The target is a bacterial ABM domain-containing protein.

Target sequence: MNNPTYTFVSVSTAKPGKLEDLVRIAKSPTMKMDKKSDGLIAYQVGVDKERNSVVVWATYDKKETLYNFLETEQGKDDHGENEDMESIIESFVMYDLEPVSGRLLP

Starting minibinder: SLEDLTDDELGELAQQAYMYGFAVYGEANREARRILRAAREAGASEEELEEVREEAREILKVAFKEMLKYFSLASRALDAQ

Co-folded model of the target and the binder:
Amino acid sequence: MNNPTYTFVSVSTAKPGKLEDLVRIAKSPTMKMDKKSDGLIAYQVGVDKERNSVVVWATYDKKETLYNFLETEQGKDDHGENEDMESIIESFVMYDLEPVSGRLLP
Amino acid sequence: SLEDLTDDELGELAQQAYMYGFAVYGEANREARRILRAAREAGASEEELEEVREEAREILKVAFKEMLKYFSLASRALDAQ
Repeated sequence: MNNPTYTFVSVSTAKPGKLEDLVRIAKSPTMKMDKKSDGLIAYQVGVDKERNSVVVWATYDKKETLYNFLETEQGKDDHGENEDMESIIESFVMYDLEPVSGRLLP
Repeated sequence: SLEDLTDDELGELAQQAYMYGFAVYGEANREARRILRAAREAGASEEELEEVREEAREILKVAFKEMLKYFSLASRALDAQ
């Protein structure tokens, strides 16, 4: 039995006309849910089109599971700011959640 | 190089890079909140709190750019599929 789970929620607001670009990237973990990563319990991506925003919910068995990528050589590879992500995202907020109630159903 | 990875490896890289971006930002977000809480608990004046808010915003601005580097890696991994 693991220690208390770790959950975060993020809200990313796209620049005008860029919502689909943002959604494409946010979907990447969902496309791999059939290949469970160690410790990932739940992952869901939603969109609020009126707010031009993508909302990500992720729950891990523990926070350390999320940080394991730091120790890989590919995680250390810096791909620089020459990428267009700044042209896609207008604003961003992230919440660390302590679960209060609810359950994950099969 | 991304060209040497299989589609499965590229998908895992995209997932890991994207989630690592959240980890980078999350640590900064917790630090930004910590310095604000510490200032309030120390009885900081409103002027001092505004200075700490500026510091917190700078911490988050730097972390946001770092996070976007990992989102960019995820995007390139998806493109390579």

All structures and binding outcomes here are computed predictions, with no affinity measurements behind them.

Trial 1 was E27M. The binder's Glu27 packed against the target's Tyr67 and hydrogen-bonded to it. Predicted affinity stayed about level, so the starting design remained the template, the running best on which each trial was built. Met27 lay against the target's Tyr67 and Leu70, and that nonpolar contact may have offset the lost hydrogen bond.

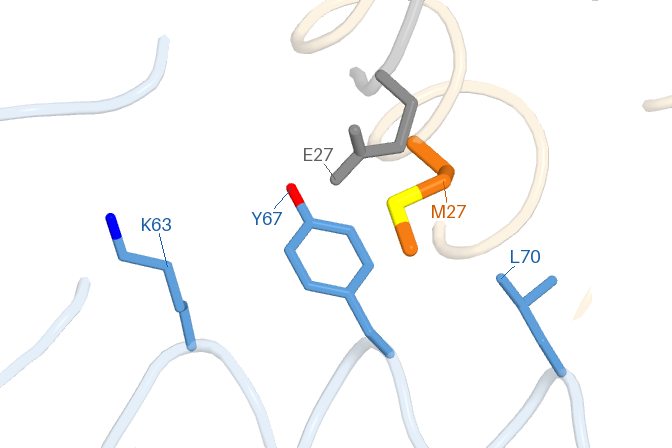
E27M near target Lys63, Tyr67 and Leu70, with the old side chain gray, the new one orange and target residues blue. The close-ups each come from a single predicted structure, whose polar contacts are dashed; the discussion ignores those that don't recur across predictions.

Trial 2 combined D8N/A14V/L78F. Asp8 formed a salt bridge with the target's Lys32, Ala14 grazed its Ser28, and Leu78 rested on its Arg24 and Ser28. The set was predicted to be tolerated, without displacing the template. Val14 packed on Ser28 and Phe78 on the target's Ser28 and Met31, perhaps compensating for the bridge that neutral Asn8 could not make.

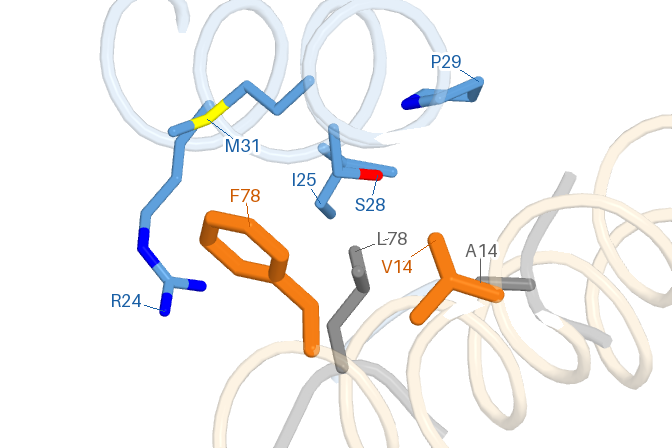
L78F and A14V near target Arg24, Ser28 and Met31.

Trial 3 tested L68Y, replacing a leucine that sat against the target's Met85 and Glu86. Predicted affinity fell sharply, and the swap was dropped. No reliable binding position emerged, so it is only a guess that the rigid ring was too bulky there.

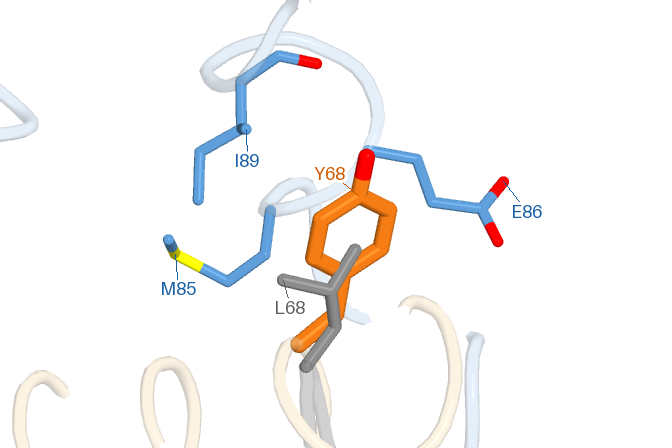
L68Y laid onto the template's pose, near target Met85, Glu86 and Ile89.

In trial 4, L13Q/A14L/A23F, Leu13 had no stable target contact, Ala14 brushed the target's Ser28, and Ala23 nestled against its Leu66 and Tyr67. The variant scored far below the template and could not be placed with confidence. Crowding by Phe23 is plausible, but no swap was tested alone.

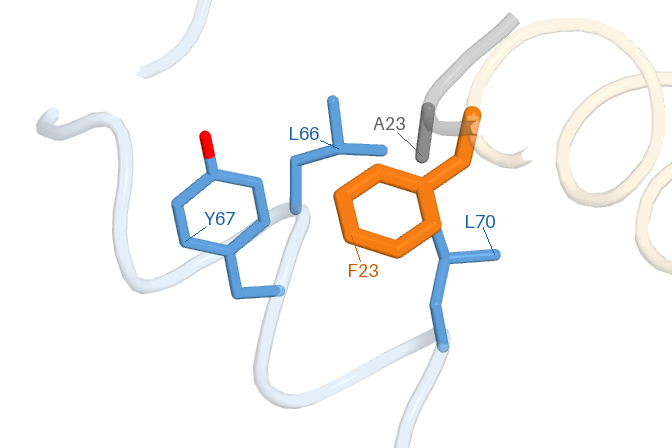
A23F near target Leu66, Tyr67 and Leu70.

Trial 5 was F71W, in the binder's second helix, where Phe71 touched the target's Met85 and Ile89. Predicted affinity rose sharply, making this the template. Trp71 kept both partners and also reached the target's Ile25 and Phe92, while the binder's Leu78 gained a backbone hydrogen bond to target Arg24. The larger indole probably filled a hydrophobic pocket that phenylalanine had left partly empty.

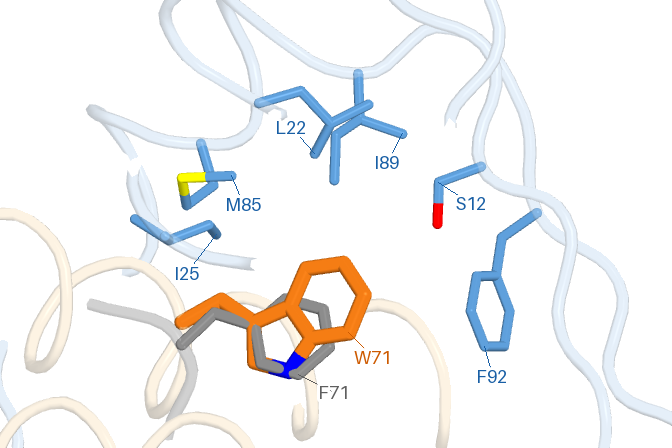
F71W among target Ile25, Met85, Ile89 and Phe92.

Trial 6 brought E27L/E66L/L78I. Glu27 now only skimmed the target's Tyr67, Glu66 had no steady partner, and Leu78 packed on the target's Arg24 and Ile25 besides making its backbone bond. The combination was predicted to be very damaging and was discarded. Leu27 met the target's Tyr67 and Met94, Leu66 found no partner, and Ile78 merely grazed the target's Pro29 and Met31. The binder seems to have shifted, though which swap moved it is unclear.

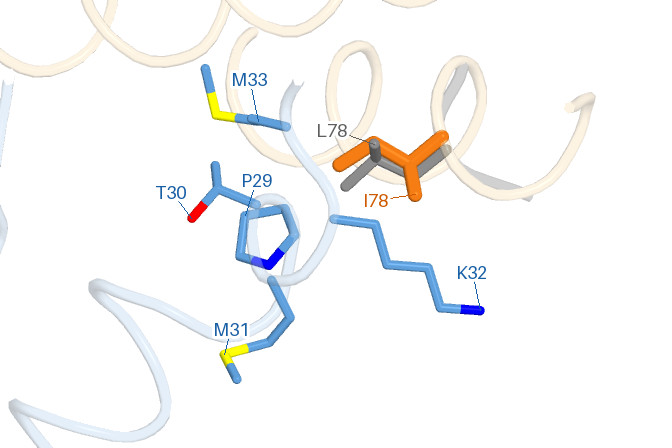
L78I near target Pro29 and Met31, with the old binder laid onto the new pose.

Trial 7 tried L68K, with Leu68 lying against the target's Asn82, Met85 and Glu86. It scored far below the template and was set aside. There was no trustworthy pose, and so no contacts to explain why lysine fared badly in this setting.

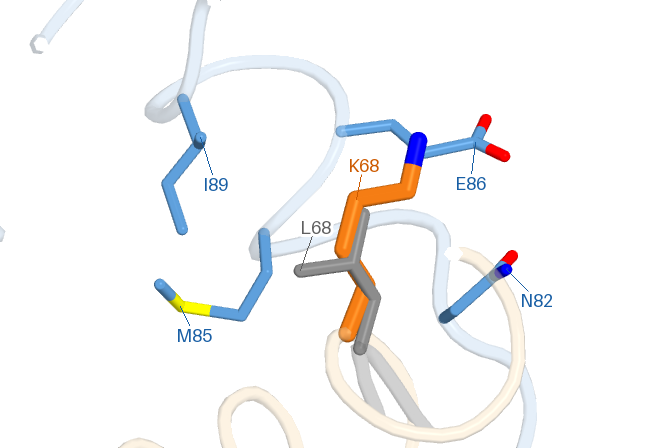
L68K laid onto the template's pose, near target Asn82, Met85 and Glu86.

Trial 8 made the swaps R30Y/Y70S/D79E. Arg30 hydrogen-bonded to the target's Tyr6 and Tyr67 and bridged to its Asp96, but sat near the like-charged Lys63. Tyr70 brushed the target's Gly75, and Asp79 paired with its Arg24. Predicted affinity hardly moved, and the template stood. Tyr30 made only glancing contact and Ser70 none that lasted, while Glu79 preserved the salt bridge. Relief from repulsion may have balanced the loss of Arg30's bonds.

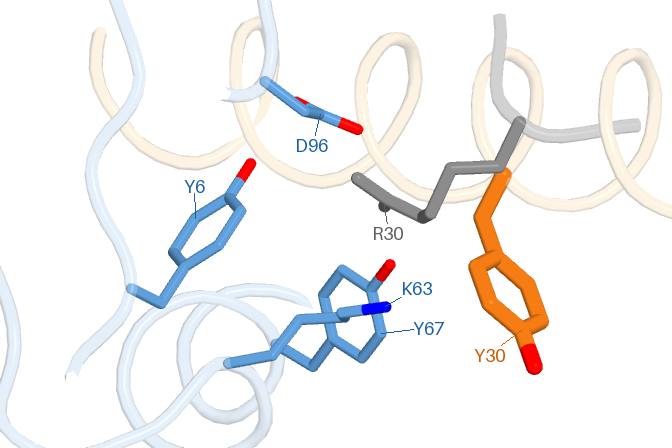
R30Y near target Tyr6, Lys63, Tyr67 and Asp96.

Trial 9 introduced E12D/Q15A/E27K along the first helix. Gln15 packed on the target's Pro29, while Glu12 and Glu27 lightly touched its Lys32 and Tyr67, respectively. The variant scored above the template and replaced it. Asp12 formed a salt bridge with Lys32, Ala15 fitted against the target's Ser28, Pro29 and Lys32, and Lys27 lay on its Leu70. Shorter side chains at 12 and 15 may have let the helix settle closer, but the credit belongs to the set.

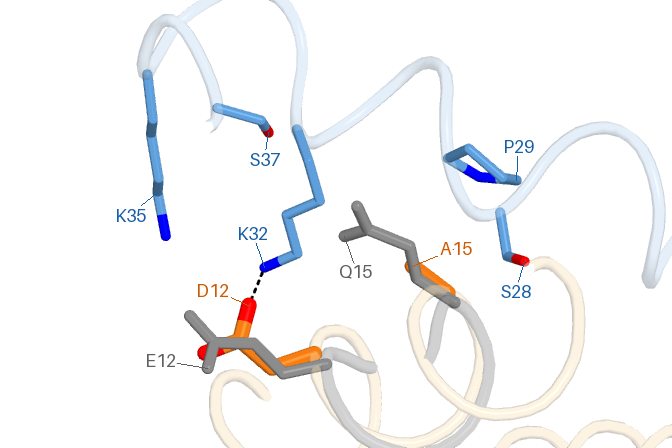
Q15A and E12D near target Ser28, Pro29 and Lys32.

Trial 10 was E66Q/Y70H/S72N. Glu66 still lacked a partner, Tyr70 packed and hydrogen-bonded with the target's His79, and Ser72 touched its Asn82 and bonded to the backbone of its Glu81. With no real change in predicted affinity, the template was kept. Gln66 stayed unengaged, His70 retained the His79 interactions, and Asn72 bonded to the target's backbone at Asn82 and Met85. These polar replacements apparently did much the same jobs.

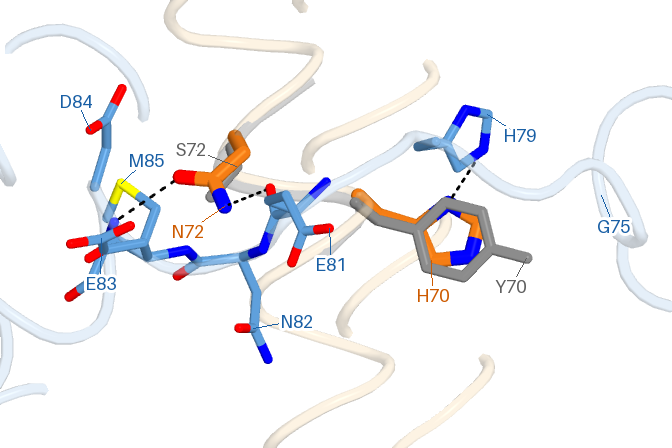
S72N and Y70H near target His79, Glu81, Asn82 and Met85.

For trial 11, the swaps were Q16R/V24Y/D79M. Gln16 and Val24 had faint contact with the target's Gln74 and Leu70, respectively, and Asp79 bridged to its Arg24. The result scored about even with the template and was not adopted. Arg16 paired with the target's Asp38 and Tyr24 packed on Leu70, but Met79 barely reached Arg24. One salt bridge may simply have been traded for another.

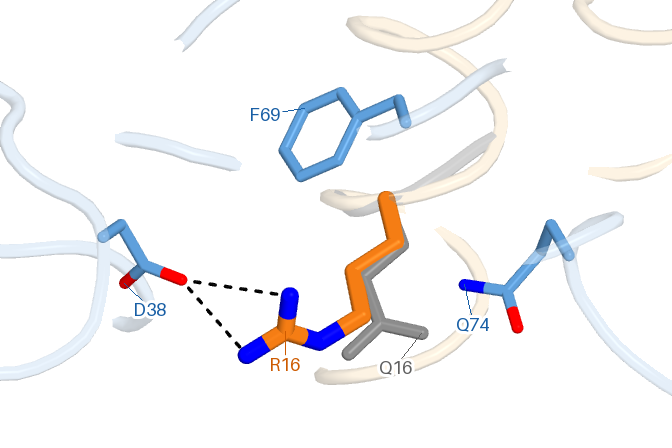
Q16R near target Asp38, Phe69 and Gln74.

Trial 12 tested A15Q/Y18F/M19F. Ala15 sat against the target's Ser28, Pro29 and Lys32, Tyr18 against its Ile25, Ala26, Pro29 and Val56, and Met19 against its Phe8, Pro29, Tyr43 and Tyr60. Predicted affinity fell, so the template stayed. Phe18 kept the same partners, but Phe19 exchanged Tyr43 and Tyr60 for the target's Met33 and Phe69. Gln15 also reached Met33, and the binder's Asp12 lost its bridge to Lys32. Extra bulk at 15 or 19 may have disturbed the close fit.

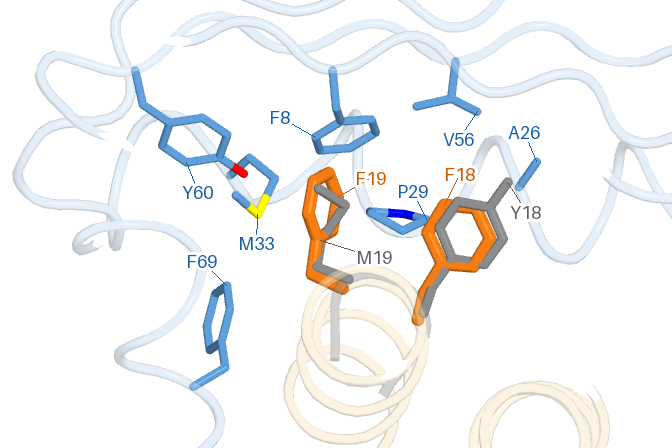
M19F and Y18F near target Phe8, Pro29, Met33, Tyr60 and Phe69.

Trial 13 combined M67Y/L68I/L78Y. Met67 rested on the target's Phe92, Leu68 on its Asn82, Met85 and Glu86, and Leu78 on its Arg24 and Ile25. These swaps were expected to hurt badly and were not kept. Tyr67 still met Phe92, but Ile68 held only Met85, and Tyr78 moved to the target's Ser28, losing the backbone bond to Arg24. The distant bridge from Asp12 also vanished, suggesting that the whole binder sat differently.

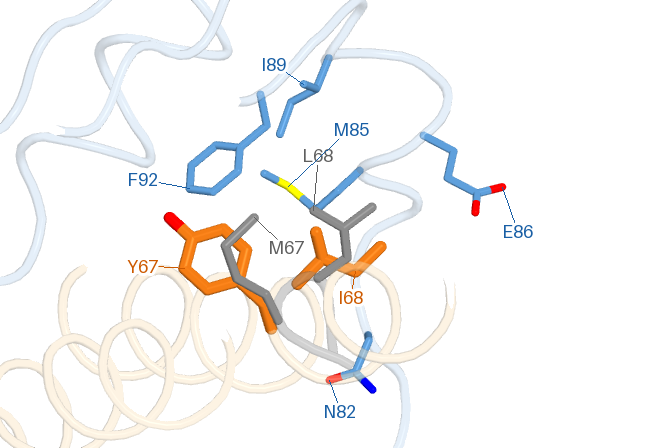
L68I and M67Y near target Met85, Glu86 and Phe92.

In trial 14, Y25I/L78E/D79E, Tyr25 covered the target's Phe92 and Met94, Leu78 lay on its Arg24 and Ile25, and Asp79 paired with that arginine. Predicted affinity dropped steeply, leaving the template unchanged. The binder's Ile25 and Glu79 kept their predecessors' partners, but Glu78 touched only the target's Ser28, and the binder's Asn29 lost its hydrogen bond to the backbone of target Met94. Since D79E was tolerated in trial 8, the likelier causes were the charge at 78 or the missing ring at 25.

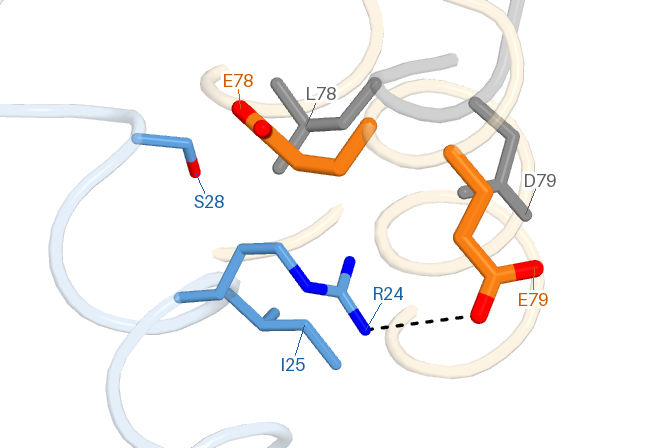
L78E and D79E near target Arg24, Ile25 and Ser28.

Trial 15 was F22L/R30G/L68K. Phe22 packed on the target's strand residues Phe8, Ser10, Val56, Phe92 and Met94. Arg30 touched its Tyr67 and the like-charged Lys63, and Leu68 its Asn82, Met85 and Glu86. The set was predicted to be advantageous and became the template. Leu22 retained only Phe8 and Phe92, and Gly30 had no stable contact. Lys68 lay along the target's Met85, Glu86 and Ile89 and formed a salt bridge with Glu86, while the binder's Trp71 reached target Ser12. L68K had scored far lower in trial 7, so its effect seems to depend on context. The smaller residues at 22 and 30, or the swaps from trial 9, may have allowed a fit that suited lysine.

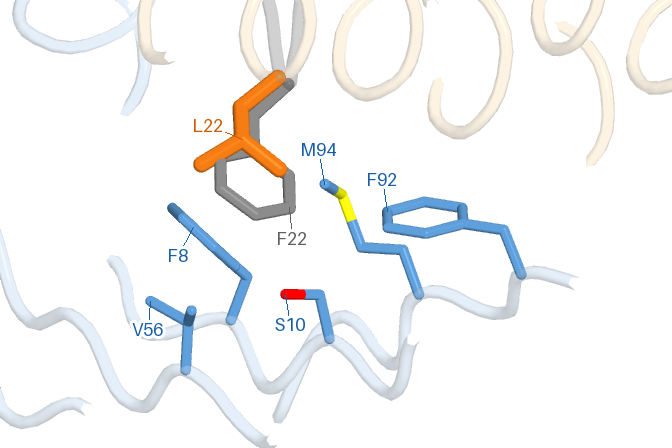
F22L near target Phe8, Ser10, Val56, Phe92 and Met94.

Trial 16 applied K27E/F64R/W71F. Lys27 touched the target's Tyr67, Phe64 its Ile89, Ser91 and Phe92, and Trp71 its Ser12, Ile25, Met85, Ile89 and Phe92. The variant scored far below the template and was dropped. No dependable pose was found. Undoing F71W while putting a charge against the same hydrophobic patch is a plausible cause, though the effects cannot be separated.

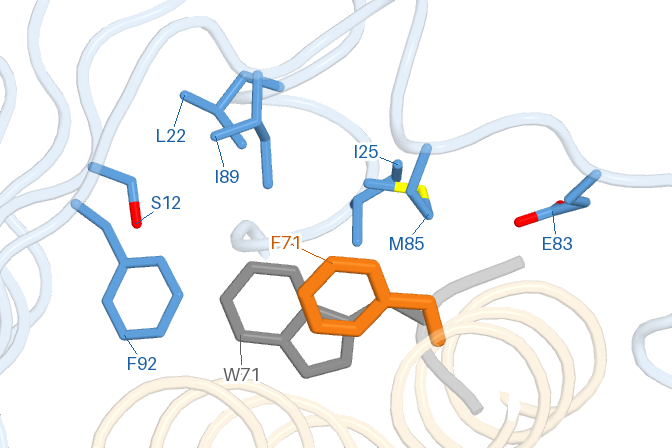
W71F near target Ser12, Ile25, Met85, Ile89 and Phe92.

The best design overall came from trial 15 and carried E12D/Q15A/F22L/E27K/R30G/L68K/F71W. It had a confidently modelled interface and scored far above the start.

Final sequence: SLEDLTDDELGDLAAQAYMYGLAVYGKANGEARRILRAAREAGASEEELEEVREEAREILKVAFKEMKKYWSLASRALDAQ

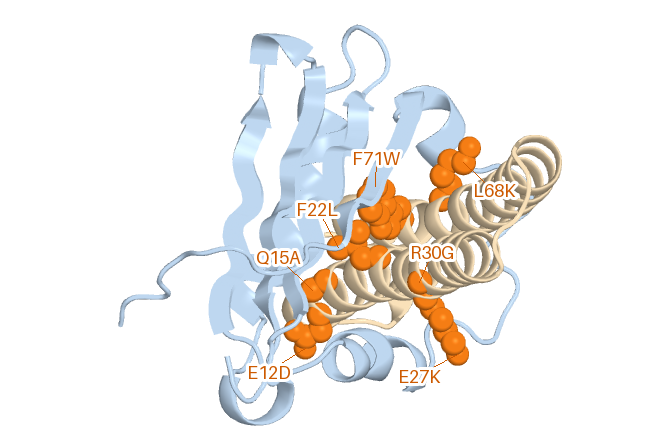
The final complex, with the target pale blue, the binder pale orange and side chains that differ from the start as orange spheres.

The predictions favor a binder that fills the target's hydrophobic patch around Ile25, Met85, Ile89 and Phe92. Tryptophan at binder position 71 was the only swap shown to improve the prediction by itself, and Phe64 and Met67 packed alongside it. On the first helix, the favored design used Tyr18, flexible Met19, Leu22 and Tyr25 to cover the target's Pro29 region and strands, with small alanines at 15 and 23. Leu78 lay against the target's Arg24 and Ile25.

Around that core, the predictions favor complementary charges: binder Asp8 and Asp12 for target Lys32, and an acid at 79 for target Arg24. Lysine at 68, facing target Glu86, was favored only in company with other swaps. Binder positions 27, 30, 70 and 72 allowed some variety.

The clearest things to avoid are tyrosine at 68 and a return to phenylalanine at 71. Bulky residues at 15, 19 or 23, arginine at 64, and isoleucine, tyrosine or glutamate at 78 also call for caution, though that evidence came mostly from combined swaps.